# Nanobody mutations at a helix and loop surface of a DNA methyltransferase

The nanobody covered a helical face and the adjoining loops of 6-O-methylguanine DNA methyltransferase from the Bacteroidota/Chlorobiota group. On this surface, glutamates flanked a tryptophan and small alanine side chains, while the loops presented proline, leucine and arginine.

Target sequence: MAGSTSFFEQVWAVVAEIPPGRVTTYGDIAEHLGRRGAARTVGWALNEAVGTGLPCHRVVNRNGELTGRRHFETPHVMEERLRSEGVTFVGPNRVALDEHRWTPGKKNP

Starting nanobody (VHH) sequence: QLQLVESGGGLVQAGGSMRLSCAASRNTGGYVMGWHRQAPGKQRELVAKIVLEYTEYADSVKGRFTISRDNTKNTVYLQMNSLKVEDTAVYYCAAKDFGTGREYWGQGTQVTVSS

Here is the predicted structure of the unmutated complex.
């Protein structure tokens, strides 16, 4: 009933909560939603949400890599948005994950 | 700047129903919208939230309250059924911008449930 929604919708709700200047991982989202190992499915949900206004650019892989960048208007958009929010990088298309990581659930006490 | 104005509160008998409205000064599609409540002597608590089509509820109101919105009126609703005395509180509408993280709050509307 209330709160009974598709996994994709649950992913999108988590993504909406990621603060600017922070990033989370596909795996962190999957684990938070009780589906450890579903990181690829989280990726599919994010691909459907590109262009909706959700901050999909704030989700990276476990190594901080911008593996979703191909789904944005250009492959540079994801990095540009993250840099404008103050996210720092340790290499091309790789964020300083240890410095910017946001874990779902800790934002919602 | 988003402005939120709650309405629809008042006095209701236990077991009754009431609908709260939250009128927003612009479209709410880019926000996590929510209802919170604060009873006397208690901390403010999340009651329900809506983002895109996803809804989530506090355990204490699941099955009794429904959050919804009408994007044509820039309005978010909280339908409250099977009201209990413990639902008595000031109810606040809140919005959180997806992009900036900025939060906006209404001034609140009193709901009083009498036995």

All complexes were modelled, and every binding outcome was predicted from them rather than measured. Residues were numbered sequentially along each chain, not by an antibody scheme. Each mutant was built from and compared with the template, the best design up to that point, and its mutations were carried forward only where stated.

## F98L and G101N

In the binder's CDR3 loop, Phe98 lay against target Ala16, Gly53, Leu54 and Pro55 and made a backbone hydrogen bond to target Arg58. Binder Gly101 grazed target Pro20. Given F98L and G101N, binding was expected to be greatly diminished. The mutant could not be placed reliably on the target. Leucine may have covered the patch less fully than the ring, although Asn101 could also have contributed.

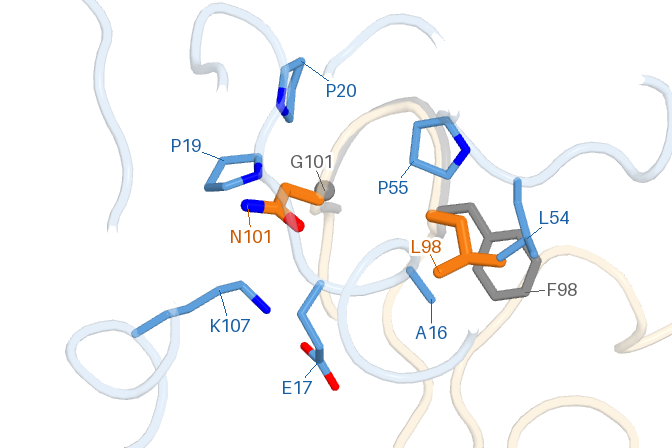
F98L and G101N are overlaid on the template pose, with old side chains gray, new ones orange and target residues, including Ala16, Pro20 and Pro55, blue. Here and below, any dashes link polar atoms that lie close in one sampled model; only those that persist from model to model count as bonds in the text.

## L52G and K96Q

Leu52, in the binder's CDR2 loop, contacted target Trp12 and Leu54, and binder Lys96 formed a salt bridge with target Glu17. The L52G/K96Q mutant was predicted to lose much of its affinity. No dependable binding geometry emerged. A hydrophobic side chain and a positive charge were removed together, and either loss could have mattered.

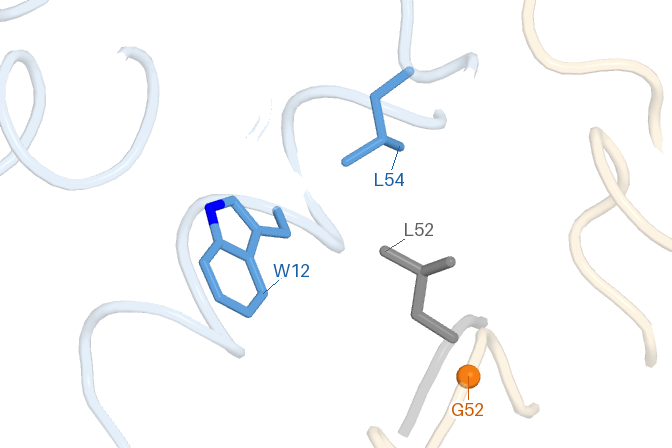
L52G is shown on the template pose beside target Trp12 and Leu54.

## V51M

Binder Val51 rested on target Ala13. Built from the template, the V51M mutant was predicted to be the weaker binder. Its contacts were uncertain, but the longer methionine may have been difficult to fit so close to the helix.

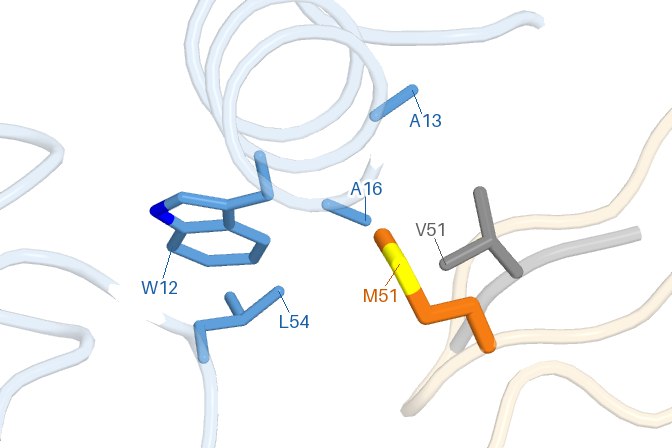
V51M is shown with target Trp12, Ala13, Ala16 and Leu54.

## K96E

This mutation reversed the charge of binder Lys96, a partner of target Glu17. Against the template, K96E likely lost by a wide margin in predicted binding. Although the modelled complex was unreliable, the probable cause was that attraction to the target's glutamate had turned into repulsion.

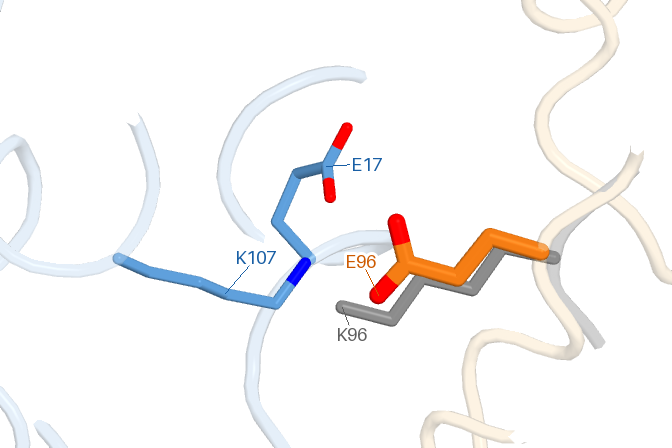
K96E is overlaid on the template pose near target Glu17 and Lys107.

## F98K and G99M

Binder Phe98 covered the patch around target Ala16 and Leu54, and both it and Gly99 made backbone hydrogen bonds to target Arg58. With F98K and G99M, the model expected sharply reduced binding. It gave no trustworthy placement. A charged lysine presumably suited the nonpolar patch poorly, but its effect was not separated from that of methionine.

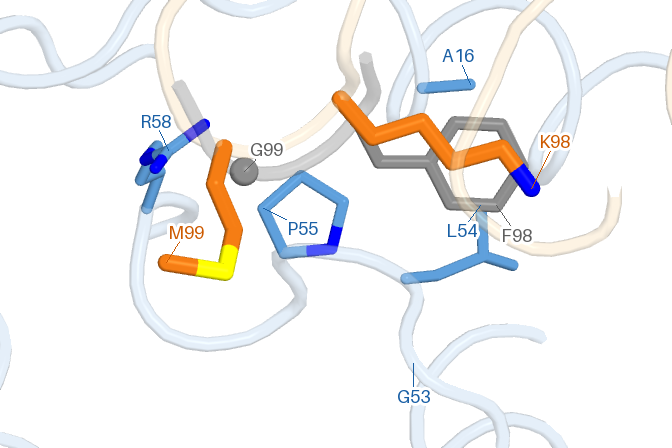
F98K and G99M are shown on the template pose with target Ala16, Leu54, Pro55 and Arg58.

## T55H and F98E

Binder Thr55 only brushed target Gly3 and Thr5, whereas binder Phe98 sat against target Ala16 and the Gly53 to Pro55 loop. The T55H/F98E mutant was predicted to suffer a large loss of affinity. Its interface could not be defined. Replacing the ring with a carboxylate, which is costly to bury, seemed the likelier cause, though neither mutation was tested alone.

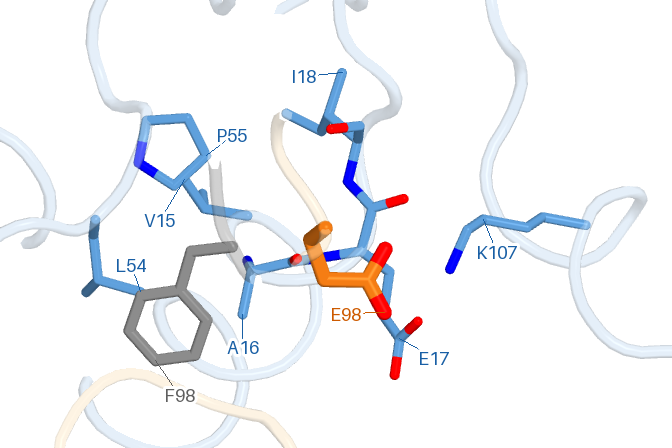
F98E is overlaid on the template pose near target Ala16, Glu17, Leu54 and Pro55.

## V51L and Y57T

Binder Val51 touched target Ala13, while binder Tyr57 had no persistent contact with the target. The V51L/Y57T mutant was modelled as a weaker binder than its template. Its orientation remained uncertain. Leucine, like methionine, may have been too long for position 51, although an indirect effect of Y57T was possible.

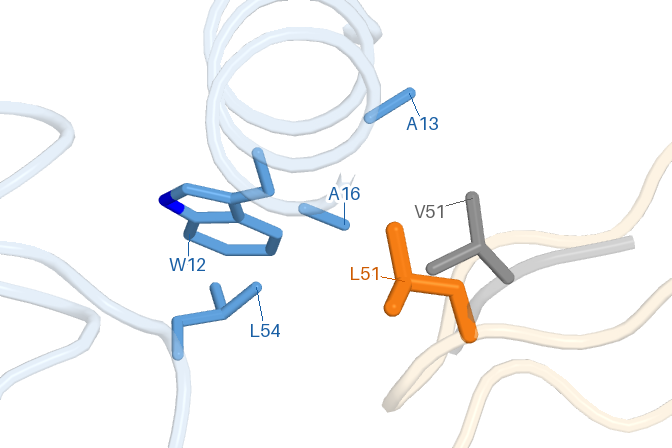
V51L is shown beside target Trp12, Ala13, Ala16 and Leu54.

## Y54H and F98I

Binder Tyr54 lay across target Thr5, Glu9, Gln10 and Ala13, and binder Phe98 occupied the patch around target Ala16 and Leu54. Against the template, Y54H with F98I likely lost heavily on computed binding. New contacts could not be assigned. Both replacements were smaller and may have reduced packing in the two binder loops at once.

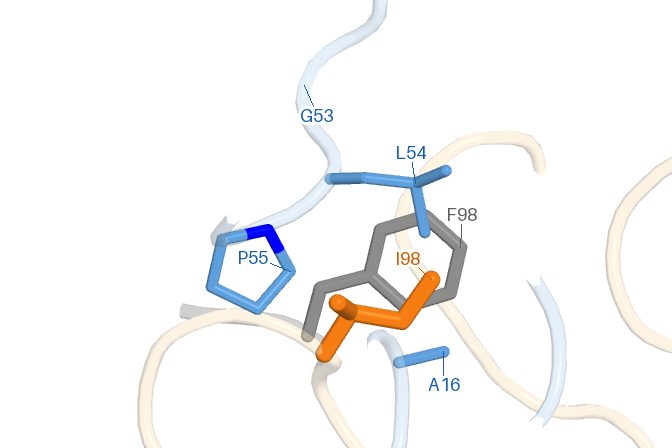
F98I is shown on the template pose with target Ala16, Gly53, Leu54 and Pro55.

## L52V and K96I

Binder Leu52 met target Trp12 and Leu54, and binder Lys96 paired with target Glu17. Given L52V and K96I, the model expected diminished binding. It did not settle on a reliable complex. The penalty was smaller than for L52G/K96Q, perhaps because valine and isoleucine retained some nonpolar bulk even without the charge.

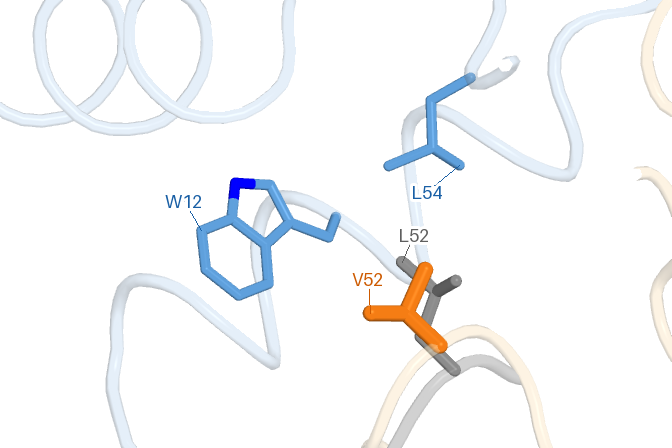
L52V is shown next to target Trp12 and Leu54.

## E53R and G99I

Binder Glu53 sat near the similarly charged target Glu9, and binder Gly99 offered only a backbone hydrogen bond to target Arg58. The E53R/G99I mutant was predicted to gain greatly in affinity and became the template.

Arg53 formed a salt bridge with target Glu9 and lay against both it and Trp12. Ile99 kept the backbone bond and added packing with target Pro55, while binder Leu52 gained a contact with target Thr52. Converting repulsion into attraction and covering more nonpolar surface plausibly both helped, but their shares were unknown.

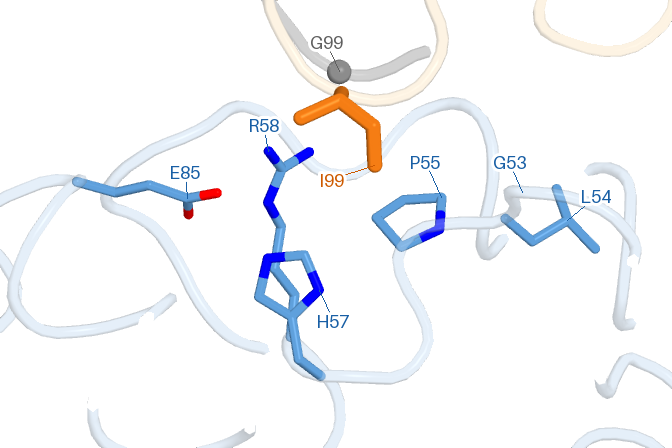
G99I is shown with target Gly53, Leu54, Pro55, His57 and Arg58.

## F98K and I99V

In the new template, binder Phe98 still covered target Ala16 and Gly53 to Pro55, binder Ile99 touched target Pro55, and both made backbone bonds to target Arg58. Built on this design, the F98K/I99V mutant was predicted to be by far the weaker binder. No credible arrangement was obtained. Lysine again seemed ill suited to the nonpolar patch, and the shorter valine may have added to the cost.

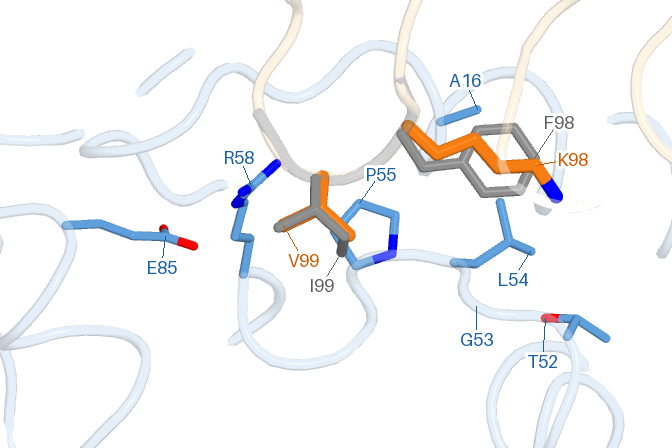
F98K and I99V are overlaid on the template pose near target Ala16, Leu54, Pro55 and Arg58.

## R53Y and I99W

Binder Arg53 engaged target Glu9 and Trp12, and binder Ile99 engaged target Pro55 and Arg58. Against the template, R53Y with I99W likely fell far behind in predicted binding.

Trp99 kept the backbone bond and spread over target Gly53, Leu54, Pro55, His57 and Arg81. Tyr53 still touched target Glu9 but lacked the salt bridge and the Trp12 contact. Binder Leu52, Tyr54 and Lys96 also lost their interactions with target Thr52, Glu9 and Glu17, respectively. The missing charge, a shift forced by the bulky tryptophan, or both may have outweighed the added packing.

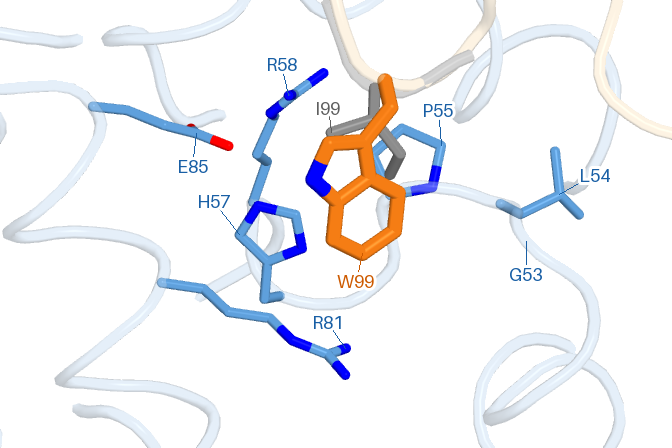
I99W is shown among target Gly53, Leu54, Pro55, His57, Arg58 and Arg81.

## G101V

Binder Gly101 made only glancing contact with target Pro20. Given G101V, binding was expected to improve, and the mutation joined E53R and G99I in the template.

Val101 packed against target Pro20, suggesting that a small hydrophobic side chain made use of a proline surface that glycine could hardly reach. Elsewhere, binder Arg53 gained a salt bridge with target Glu48, and binder Phe98 lost its backbone bond to target Arg58.

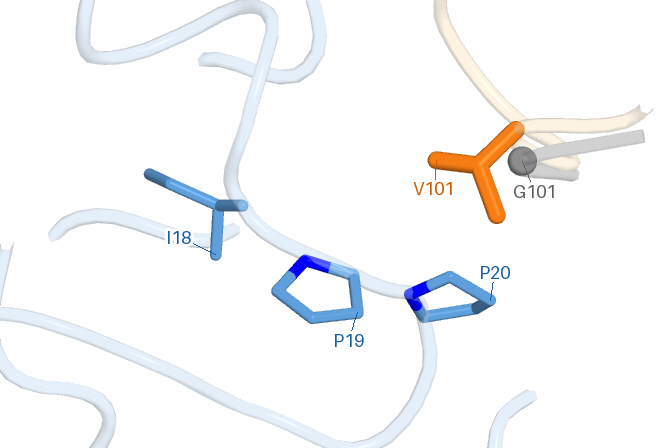
G101V is shown beside target Ile18, Pro19 and Pro20.

## V32Y and I99V

Val32, in the binder's CDR1 loop, lightly touched target Ala16, while binder Ile99 contacted target Pro55 and Arg58. The V32Y/I99V mutant was predicted to lose a great deal of affinity. Its position on the target was unresolved. Tyrosine may have crowded the interface, or valine may have covered the proline less well.

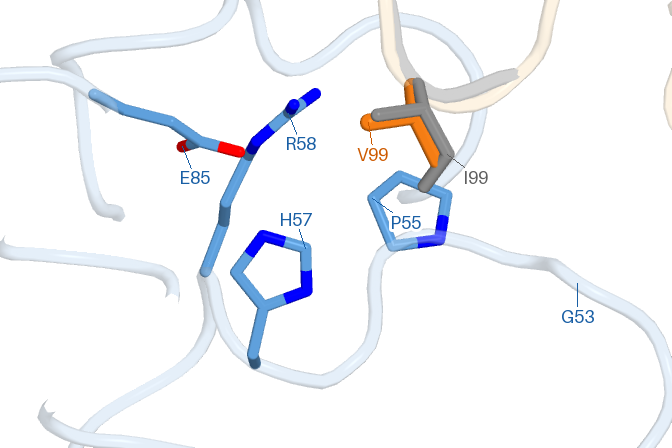
I99V is shown on the template pose with target Gly53, Pro55, His57 and Arg58.

## F98V

Binder Phe98 now rested on target Ala16, Gly53 and Leu54. The F98V mutant was modelled as a much weaker binder than the template from which it was built. It yielded no reliable contacts, but it isolated the importance of this side chain. A need for a broad, flat ring would fit this result and those of the mutants carrying leucine, isoleucine, lysine or glutamate here.

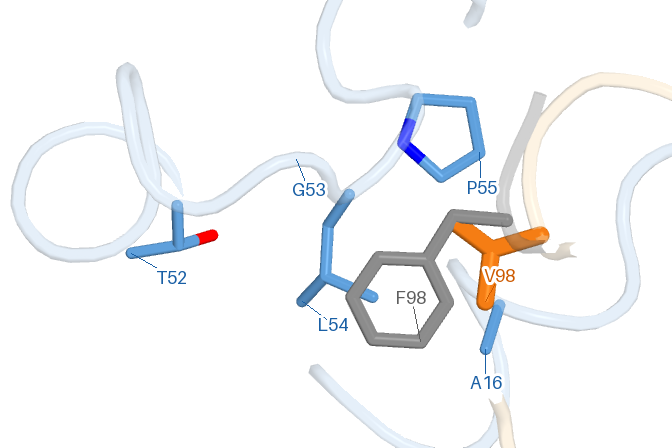
F98V is shown with target Ala16, Thr52, Gly53, Leu54 and Pro55.

## Y54S and Y57V

Binder Tyr54 spanned target Thr5, Glu9, Gln10 and Ala13, and binder Tyr57 now skimmed target Ala2. Against the template, Y54S with Y57V likely lost by a large margin in computed binding. The complex was poorly defined. Serine could hardly cover the same stretch of helix, making Y54S the more plausible, though unproven, cause.

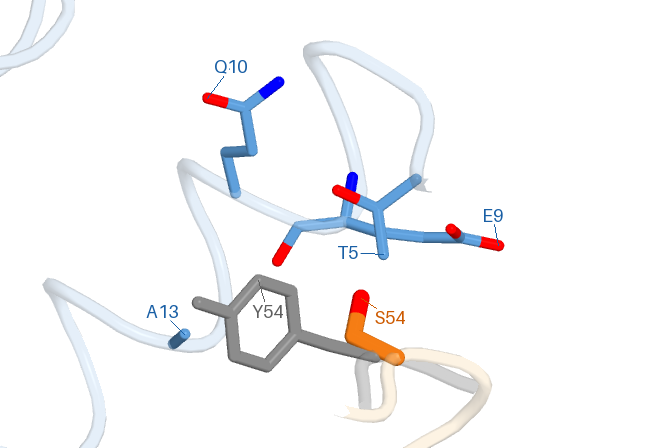
Y54S is overlaid on the template pose near target Thr5, Glu9, Gln10 and Ala13.

## V51L and Y54N

Binder Val51 and Tyr54 both touched target Ala13, with the tyrosine extending to target Thr5, Glu9 and Gln10. Given V51L and Y54N, the model expected greatly diminished binding. No placement was convincing. Crowding at position 51 and the loss of the ring at position 54 may both have disturbed the fit to the helix.

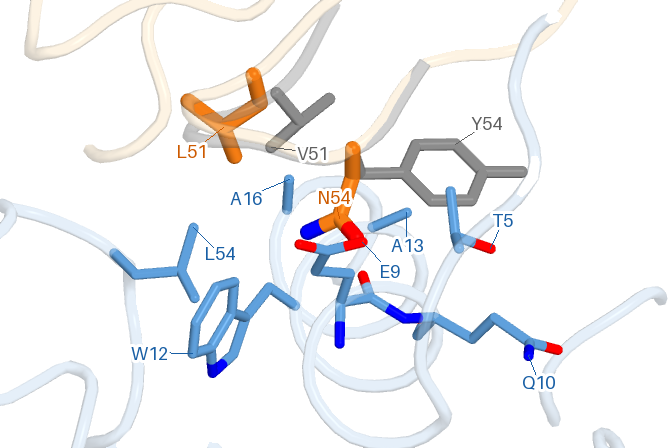
Y54N and V51L are shown on the template pose with target Thr5, Glu9, Gln10, Trp12 and Ala13.

## The design carrying E53R, G99I and G101V

The best design overall combined E53R, G99I and G101V. Its predicted binding was far better than that of the starting nanobody, and its interface was modelled with moderate confidence.

Final sequence: QLQLVESGGGLVQAGGSMRLSCAASRNTGGYVMGWHRQAPGKQRELVAKIVLRYTEYADSVKGRFTISRDNTKNTVYLQMNSLKVEDTAVYYCAAKDFITVREYWGQGTQVTVSS

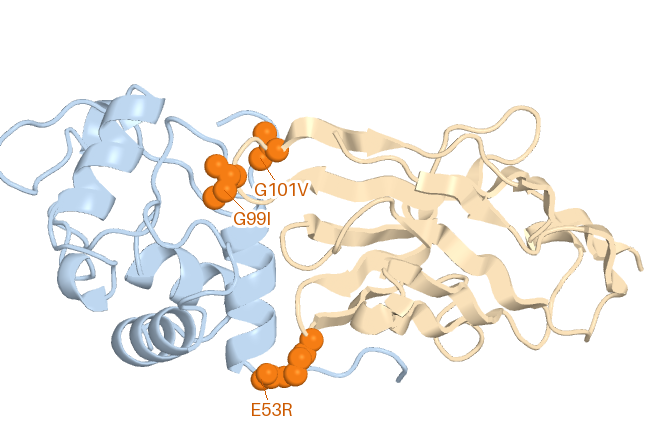
The whole complex is shown with the target pale blue, the binder pale orange and the E53R, G99I and G101V side chains as orange spheres.

## What the predictions favored

The predictions favored positive charge opposite the target's glutamates, with binder Arg53 pairing with target Glu9 and Glu48, and binder Lys49, which was never varied, with target Glu17. Lysine was also preferred at binder position 96, although its salt bridge was not among the final design's contacts.

They also favored closely fitted nonpolar side chains. The clearest cases were the binder's aromatic Phe98 over target Ala16, Gly53 and Leu54, its compact Val51 on target Ala13, and its Val101 on target Pro20. Support for binder Leu52 against target Trp12 and Leu54, binder Tyr54 along the helix, and binder Ile99 on target Pro55, with its backbone bond to Arg58, came only from paired mutations.

The predictions argued against acidic residues facing the glutamates, aliphatic or charged replacements for binder Phe98, longer side chains at position 51 and, less certainly, smaller ones at positions 52, 54 and 99. Extra bulk did not ensure a gain, since the broader contacts of Trp99 did not rescue a mutant that had lost Arg53 and interactions elsewhere.